# Designing a minibinder against Oceanotoga thioredoxin

The target was thioredoxin from Oceanotoga.

Target sequence: MNLKYFISENCGVCHAMEPKIKKIAEELKINFEVFEISKNKEISGQLLIFTVPVLILFNDNLEIKRWVRNFSMIELKKYLIDYKSYFI

Starting binder sequence: GYEIEVSFDPDDPNKVTIEGYDVDDPNQLKLPPMEFSGMSAEEIVEILEEHAEDYPEYVRRFIRAIIEAVRRKASQ

This is the structural model for those sequences.
């Protein structure tokens, strides 16, 4: 399982949420990668990143779910716990 | 053709989930569940319209189908 988090430098919401998502990923032992869209134009275009922030959950190379903009940390954590517990 | 589902959270109209695929070739065009939070249906449509021109025609057709589905669901 891995999380890919897409941001831009000028996105205050992105930067505010990043440490919270990182903490959840660390607690659940899920790999976490951050992608700045201006430095990662090819992957951002291929994944259809229309706005930021976007967080995507992958299982191997299969996209499972993505969250766009101002999503809830509580709901995110619940989803990740449920997914990890049933399908590992 | 396309199969597109749009769901609004019953407690939050600014929380929208979209998923879909190209019925004729689902491995080529598939959108796993995508949850927008803190965005109205109108805002989602505006962002999709703004970025549609960045893609090839076959992707633009898929994006337009998504926009139509969002508008249709929002009017219910």
């Amino acid at each position: 399982m891995n999380l890919k988090y897409f941001i831009s430098e000028n996105c205050g919401v992105c930067h505010a949420m990043e440490p919270k998502i990182k903490k959840i990923a660390e607690e659940l032992k899920i790999n976490f990668e951050v992608f700045e869209i201006s430095k990662n134009k090819e992957i951002s275009g291929q994944l259809l990143i229309f706005t930021v922030p976007v967080l995507i959950l992958f299982n191997d190379n299969l996209e499972i779910k993505r969250w766009v903009r101002n999503f809830s940390m509580i709901e995110l954590k619940k989803y990740l716990i449920d997914y990890k517990s049933y399908f590992i | 053709g396309y199969e597109i589902e749009v769901s609004f959270d019953p407690d939050d109209p600014n929380k929208v989930t979209i998923e879909g695929y190209d019925v004729d070739d689902p491995n080529q065009l598939k959108l796993p569940p995508m949850e927008f939070s803190g965005m109205s249906a109108e805002e989602i449509v505006e962002i999709l319209e703004e970025h549609a021109e960045d893609y090839p025609e076959y992707v633009r057709r898929f994006i337009r189908a998504i926009i139509e589905a969002v508008r249709r669901k929002a009017s219910q």

All structures here, and every rise, fall or lack of change in binding, were computed rather than measured.

## Step 1: F36L and Y55H

Together, F36L in the binder's fourth strand and Y55H in a loop lowered predicted affinity. Both replaced a large aromatic side chain with a smaller one. Neither the starting design nor the variant could be placed reliably on the target, so no particular contact explained the result.

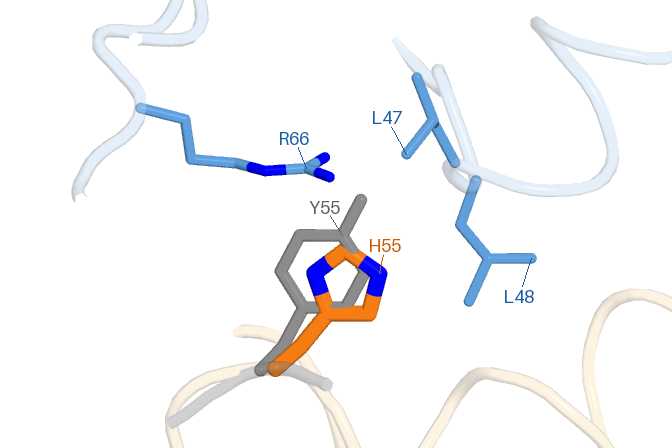
Y55H near target L47, L48 and R66, with the old binder overlaid on the new pose, the old side chain gray, the new one orange and target residues blue. Here and below, any dashes link polar atoms that lie close in one sampled model; the text counts only contacts that most of the models share.

## Step 2: S37D

The change S37D gave a poorer predicted binder than the starting design. It put a negative charge on the fourth strand in place of a small, neutral hydroxyl. With the binding position still uncertain, the charge could not be linked to any target residue.

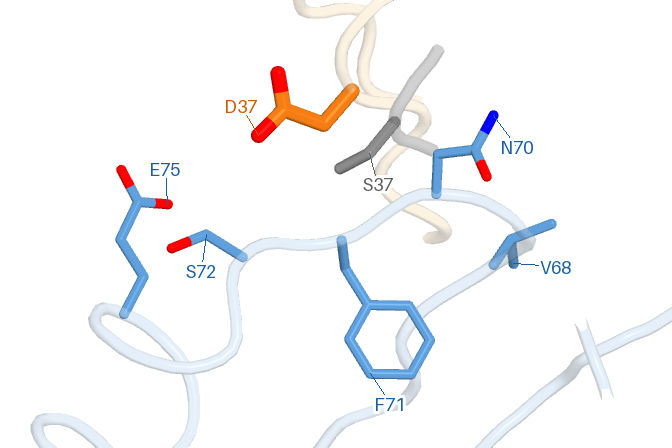
S37D with target V68, N70, F71, S72 and E75.

## Step 3: H51I

Predicted affinity fell with H51I. A polar ring in the binder's first helix became a branched hydrocarbon, but the extra hydrophobicity brought no well-defined interface.

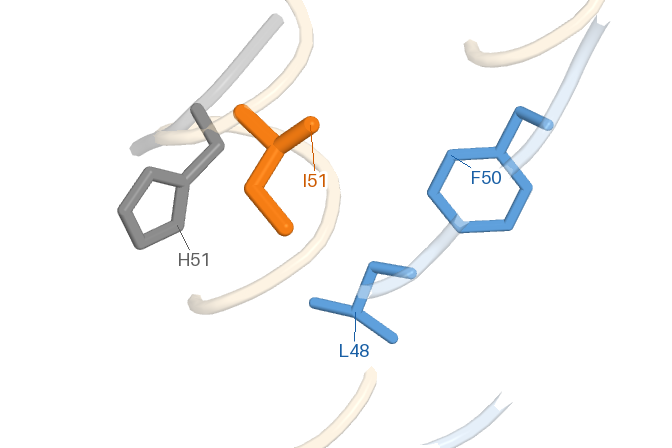
H51I near target L48 and F50, with the old binder overlaid on the new pose.

## Step 4: P33K

P33K was predicted to impair binding. Lysine gave this fourth-strand position a positive charge and the backbone NH that proline lacks, yet the model still found no dependable way to dock the binder.

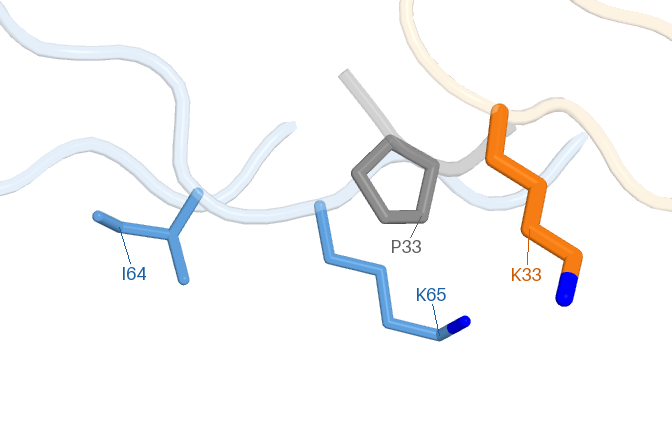
P33K beside target I64 and K65.

## Step 5: P32E and E35L

The pair P32E and E35L made a poorer predicted binder. In effect, a negative charge moved from the fourth strand to the preceding loop, leaving a hydrophobic leucine behind. The complex remained too uncertain to assign the loss to either change.

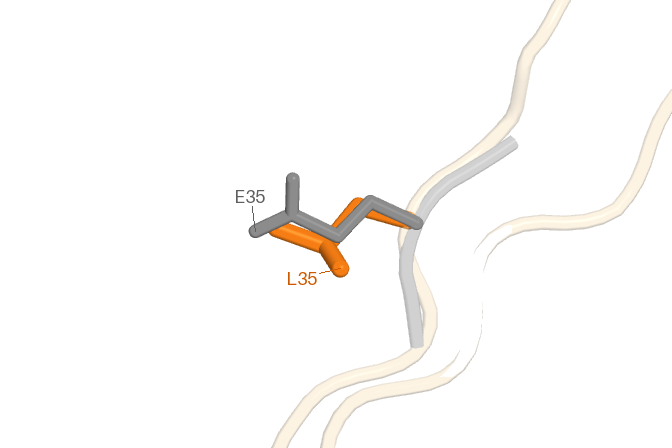
E35L, with the old binder overlaid on the new pose and no target residue close enough to draw.

## Step 6: M39Q and Y55S

With M39Q and Y55S, predicted affinity fell. Both loop positions traded substantial nonpolar surface for a more polar side chain. Whether that surface mattered was unclear, since neither design had trustworthy contacts.

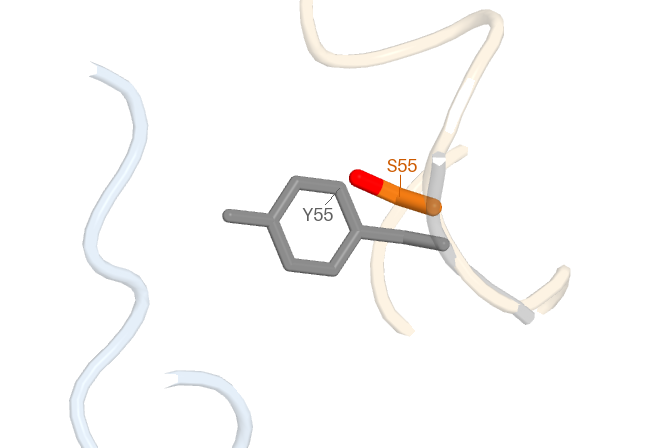
Y55S, with the old binder overlaid on the new pose and no target residue within drawing range.

## Step 7: E35Q, I47E and L48E

Combining E35Q, I47E and L48E was predicted to impair binding. The fourth strand lost a charge, and adjacent hydrophobic residues in the first helix became acidic. Such swaps can disturb a small protein's core, though the unresolved docking left the cause open.

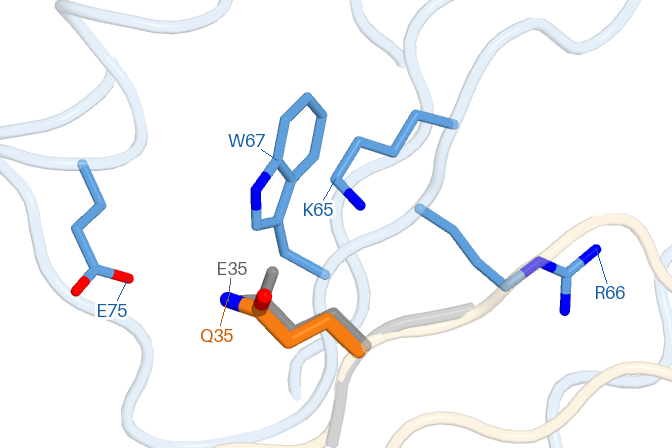
E35Q with target K65, R66, W67 and E75.

## Step 8: P33Y, S37V and M39P

The variant with P33Y, S37V and M39P was a poorer predicted binder. The fourth strand gained an aromatic ring and a branched side chain, while the following loop gained a rigid proline. No reliable contacts emerged to separate their effects.

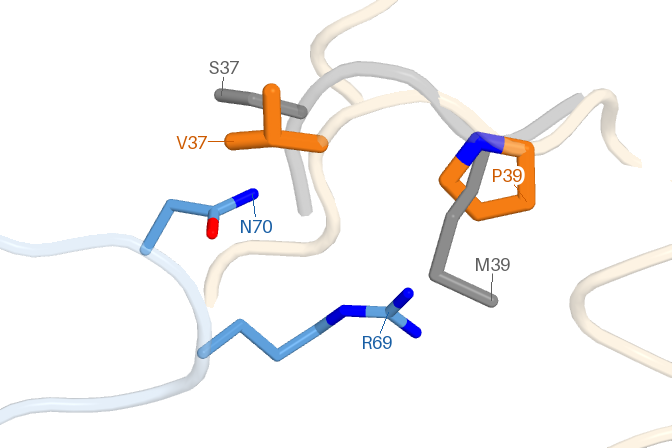
S37V and M39P near target R69 and N70, with the old binder overlaid on the new pose.

## Step 9: S37Q

S37Q lowered predicted affinity. Glutamine kept the position polar and neutral while lengthening it. As with aspartate, the binder's placement stayed uncertain, but the shared outcome suggested that charge alone was not the problem at this position.

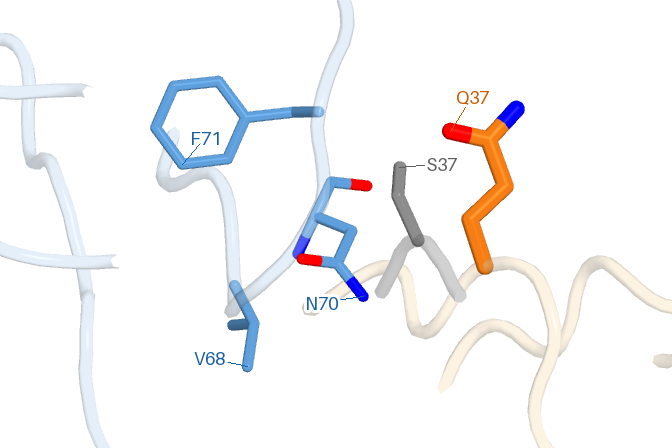
S37Q beside target V68, N70 and F71.

## Step 10: S37I and I47Y

S37I together with I47Y was predicted to impair binding. They added bulk to the fourth strand and first helix without producing a credible interface to interpret. The starting sequence remained the best design so far.

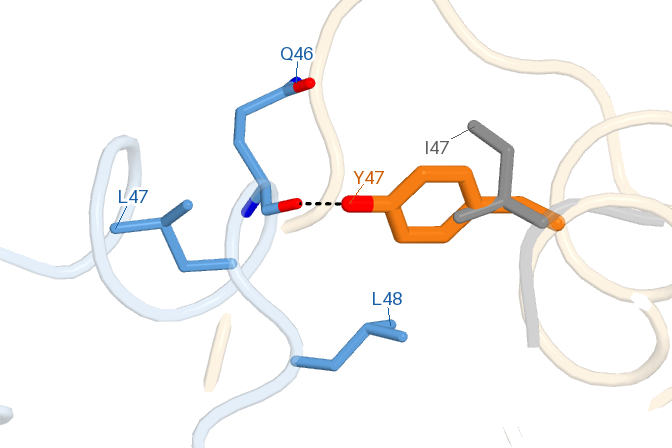
I47Y near target Q46, L47 and L48, with the old binder overlaid on the new pose.

## Step 11: H51R

Predicted affinity rose with H51R, which was carried forward. The binder now had a well-defined position, with its R51 lying against target F50. Arginine's long, flexible side chain may have reached that ring more readily than histidine or isoleucine could.

The model also showed the binder's fourth strand forming backbone hydrogen bonds with the target's strand at R66 and V68, as neighboring strands do in a β-sheet.

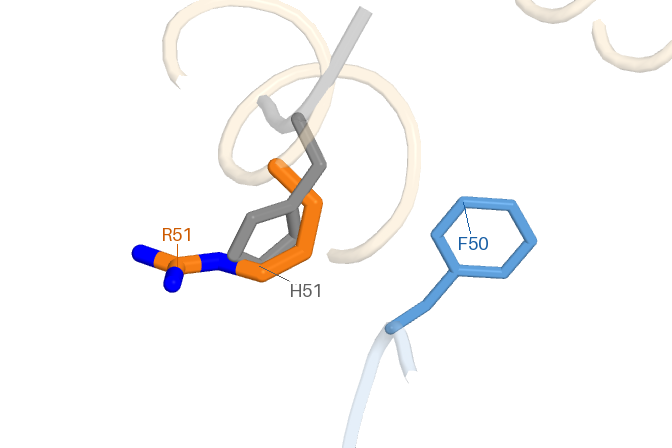
H51R beside target F50.

## Step 12: S37Q

On this new background, S37Q again gave a poorer predicted binder. Binder S37 had made backbone hydrogen bonds with target V68 and N70 and rested against target F71. With glutamine, the binder could no longer be placed reliably. Glutamine has the same backbone groups, so a plausible inference was that the site favored a small side chain, consistent with the earlier aspartate, valine and isoleucine variants.

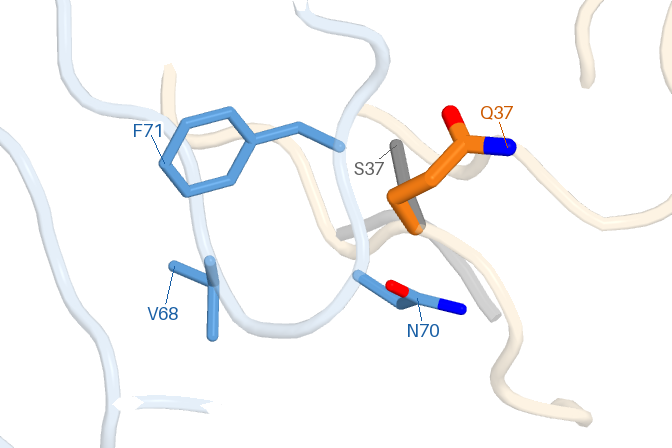
S37Q with target V68, N70 and F71, the variant overlaid on the earlier design's pose.

## Step 13: I47A

I47A was predicted to impair binding and was not kept. Binder I47, in the first helix, had touched target F50 and T51, and trimming it to a methyl group left the docking uncertain. In this background, the interface apparently depended on that hydrophobic bulk.

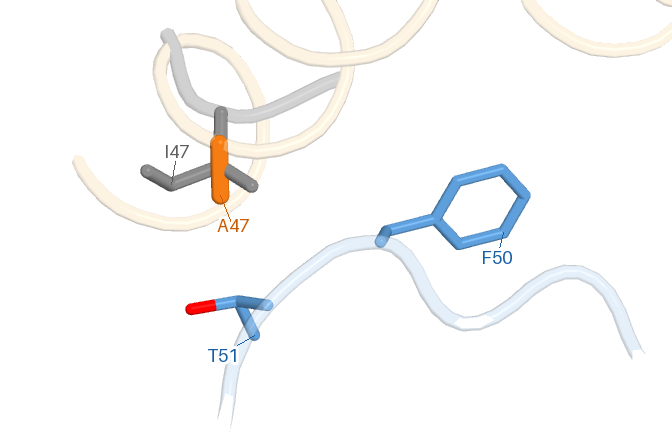
I47A beside target F50 and T51.

## Step 14: F36L and M39I

F36L with M39I produced a better predicted binder, and both joined R51 in the best design so far. Binder L36 met target V68 as phenylalanine had, and binder I39 took over methionine's contact with target R69. Branched aliphatic side chains may have fitted better against the valine and the arginine's hydrocarbon stem, but the unchanged partners did not explain the gain or reveal which change supplied it.

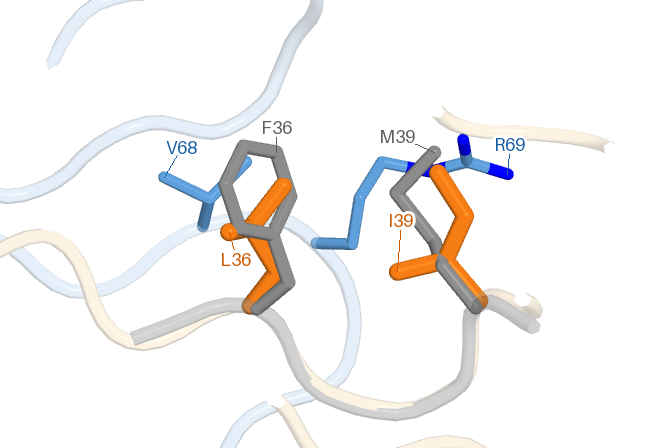
F36L and M39I with target V68 and R69.

## Step 15: L31I, P33D and I47A

Predicted affinity rose sharply with L31I, P33D and I47A, and all three were kept. Binder L31, in the third strand, had only grazed target L48 and R66, whereas I31 settled against target L48. Binder D33 retained proline's backbone hydrogen bond with target R66 and added close contact and a salt bridge with target K65. That charge pairing might also explain why lysine had fared poorly here.

Binder A47 still touched target F50 but no longer reached T51. Binder M34 and L36 gained contact with target F50 as binder Y55 and I63 lost it, and binder E35 came against target W67. The ring of target F50 thus drew more on the fourth strand, perhaps making alanine tolerable although it had hurt alone. No single change could be credited.

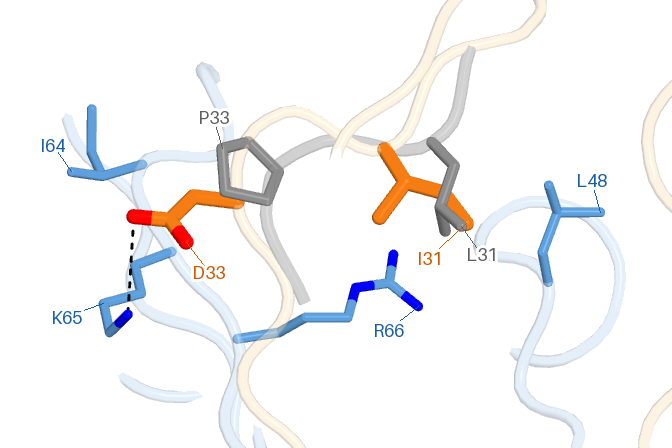
P33D and L31I with target L48, I64, K65 and R66.

## Step 16: K15L, K30R and L48R

The combination K15L, K30R and L48R made a much poorer predicted binder, and the docking became unreliable. Binder K15, in the second strand, had formed a salt bridge with target E75, which leucine could not make. Binder L48 had lain against target F50, where a charge may have been costly to bury. Binder K30 had only brushed target L62, making its conservative replacement a less likely cause, though none was tested alone.

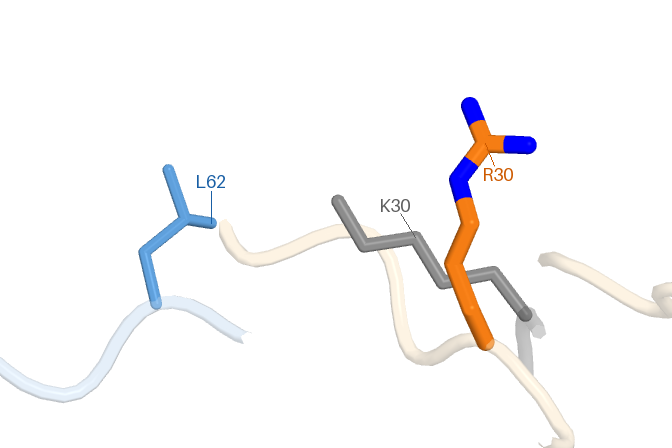
K30R near target L62, with the variant overlaid on the earlier design's pose.

## Step 17: R51M

R51M left predicted affinity about the same, so arginine stayed. Binder M51 preserved the contact with target F50 and also reached target L48, while binder I31 lost its contact with that leucine. These shifts may have offset each other. Since methionine is long but neutral, reach and flexibility seemed to matter more here than charge.

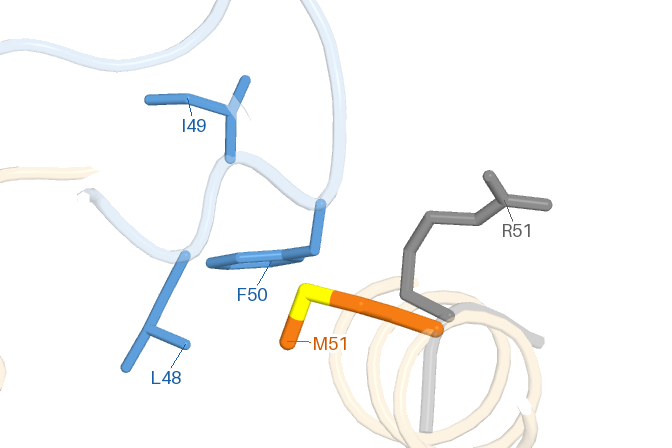
R51M with target L48, I49 and F50.

## Step 18: K30V and S37Q

Predicted affinity fell steeply with K30V and S37Q. The binder shifted on the target, and neither new residue held a consistent contact. Binder K30 gave up only a glancing touch on target L62, but position 37 lost its backbone bonds to target V68 and N70 and its contact with F71. Having already hurt alone, S37Q was the likelier cause, although K30V may have contributed.

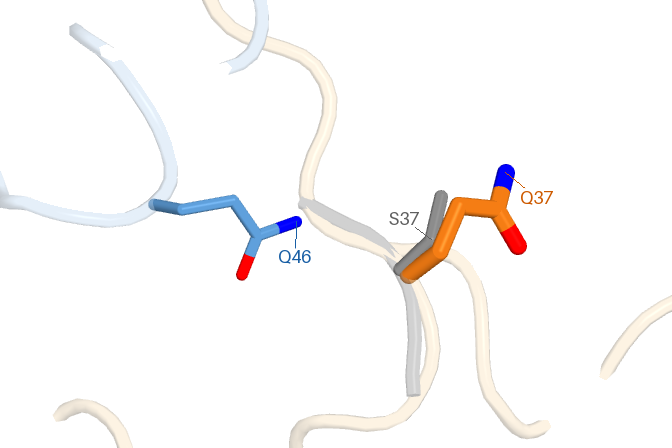
S37Q near target Q46, with the old binder overlaid on the new pose.

## Step 19: E35Q and L48V

E35Q with L48V was predicted to impair binding severely, leaving no dependable docking. Binder E35 had lain against target K65 and W67, formed a salt bridge with K65, and made backbone hydrogen bonds with target R66 and V68. Glutamine removed a possible repulsion from nearby target E75 but also gave up the salt bridge. The shorter binder V48 may have fallen short of target F50. Either change, or both, could have caused the loss.

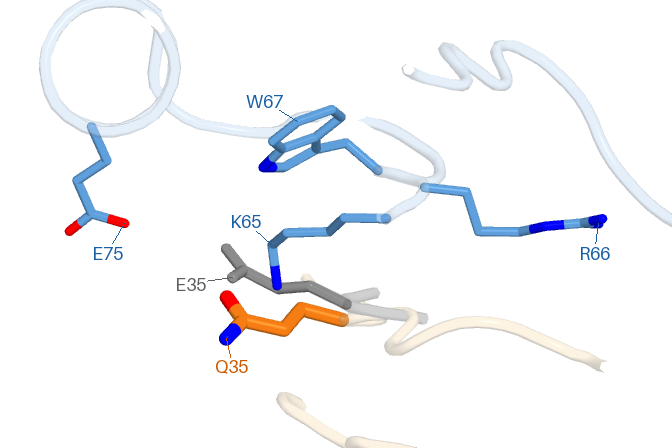
E35Q with target K65, R66, W67 and E75, the variant overlaid on the earlier design's pose.

## The best design and what the predictions favor

The best design overall came from step 15 and carried L31I, P33D, F36L, M39I, I47A and H51R. It was a far better predicted binder than the start, with a confidently modelled interface.

Final binder sequence: GYEIEVSFDPDDPNKVTIEGYDVDDPNQLKIPDMELSGISAEEIVEALEERAEDYPEYVRRFIRAIIEAVRRKASQ

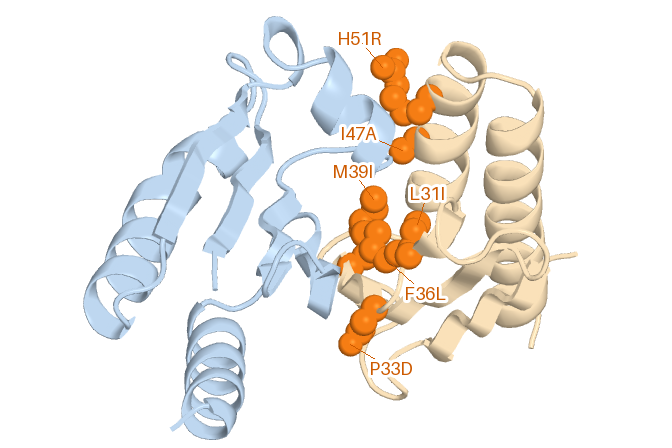
The whole final complex, with the target pale blue, the binder pale orange and side chains differing from the start shown as orange spheres.

The predictions favored a binder strand whose backbone, at positions 33, 35 and 37, paired with target R66, V68 and N70. Along it, acidic binder D33 and E35 complemented target K65, and small S37 fitted beside target F71. Nearby, basic binder K15 paired with target E75.

They also favored nonpolar surface around target F50, supplied by binder M34, L36, A47 and L48 and a long arginine or methionine at position 51. Hydrophobic binder I31, Y55 and F62 covered target L48, with Y55 also hydrogen bonding to the backbone of target G45, while binder I39 met target R69.

The predictions most clearly disfavored enlarging binder S37. They also argued against lysine at binder position 33, isoleucine at 51, and alanine at 47 without its accompanying changes. Replacing binder K15, E35, L48 or Y55 looked risky too, although those were only ever changed in combinations.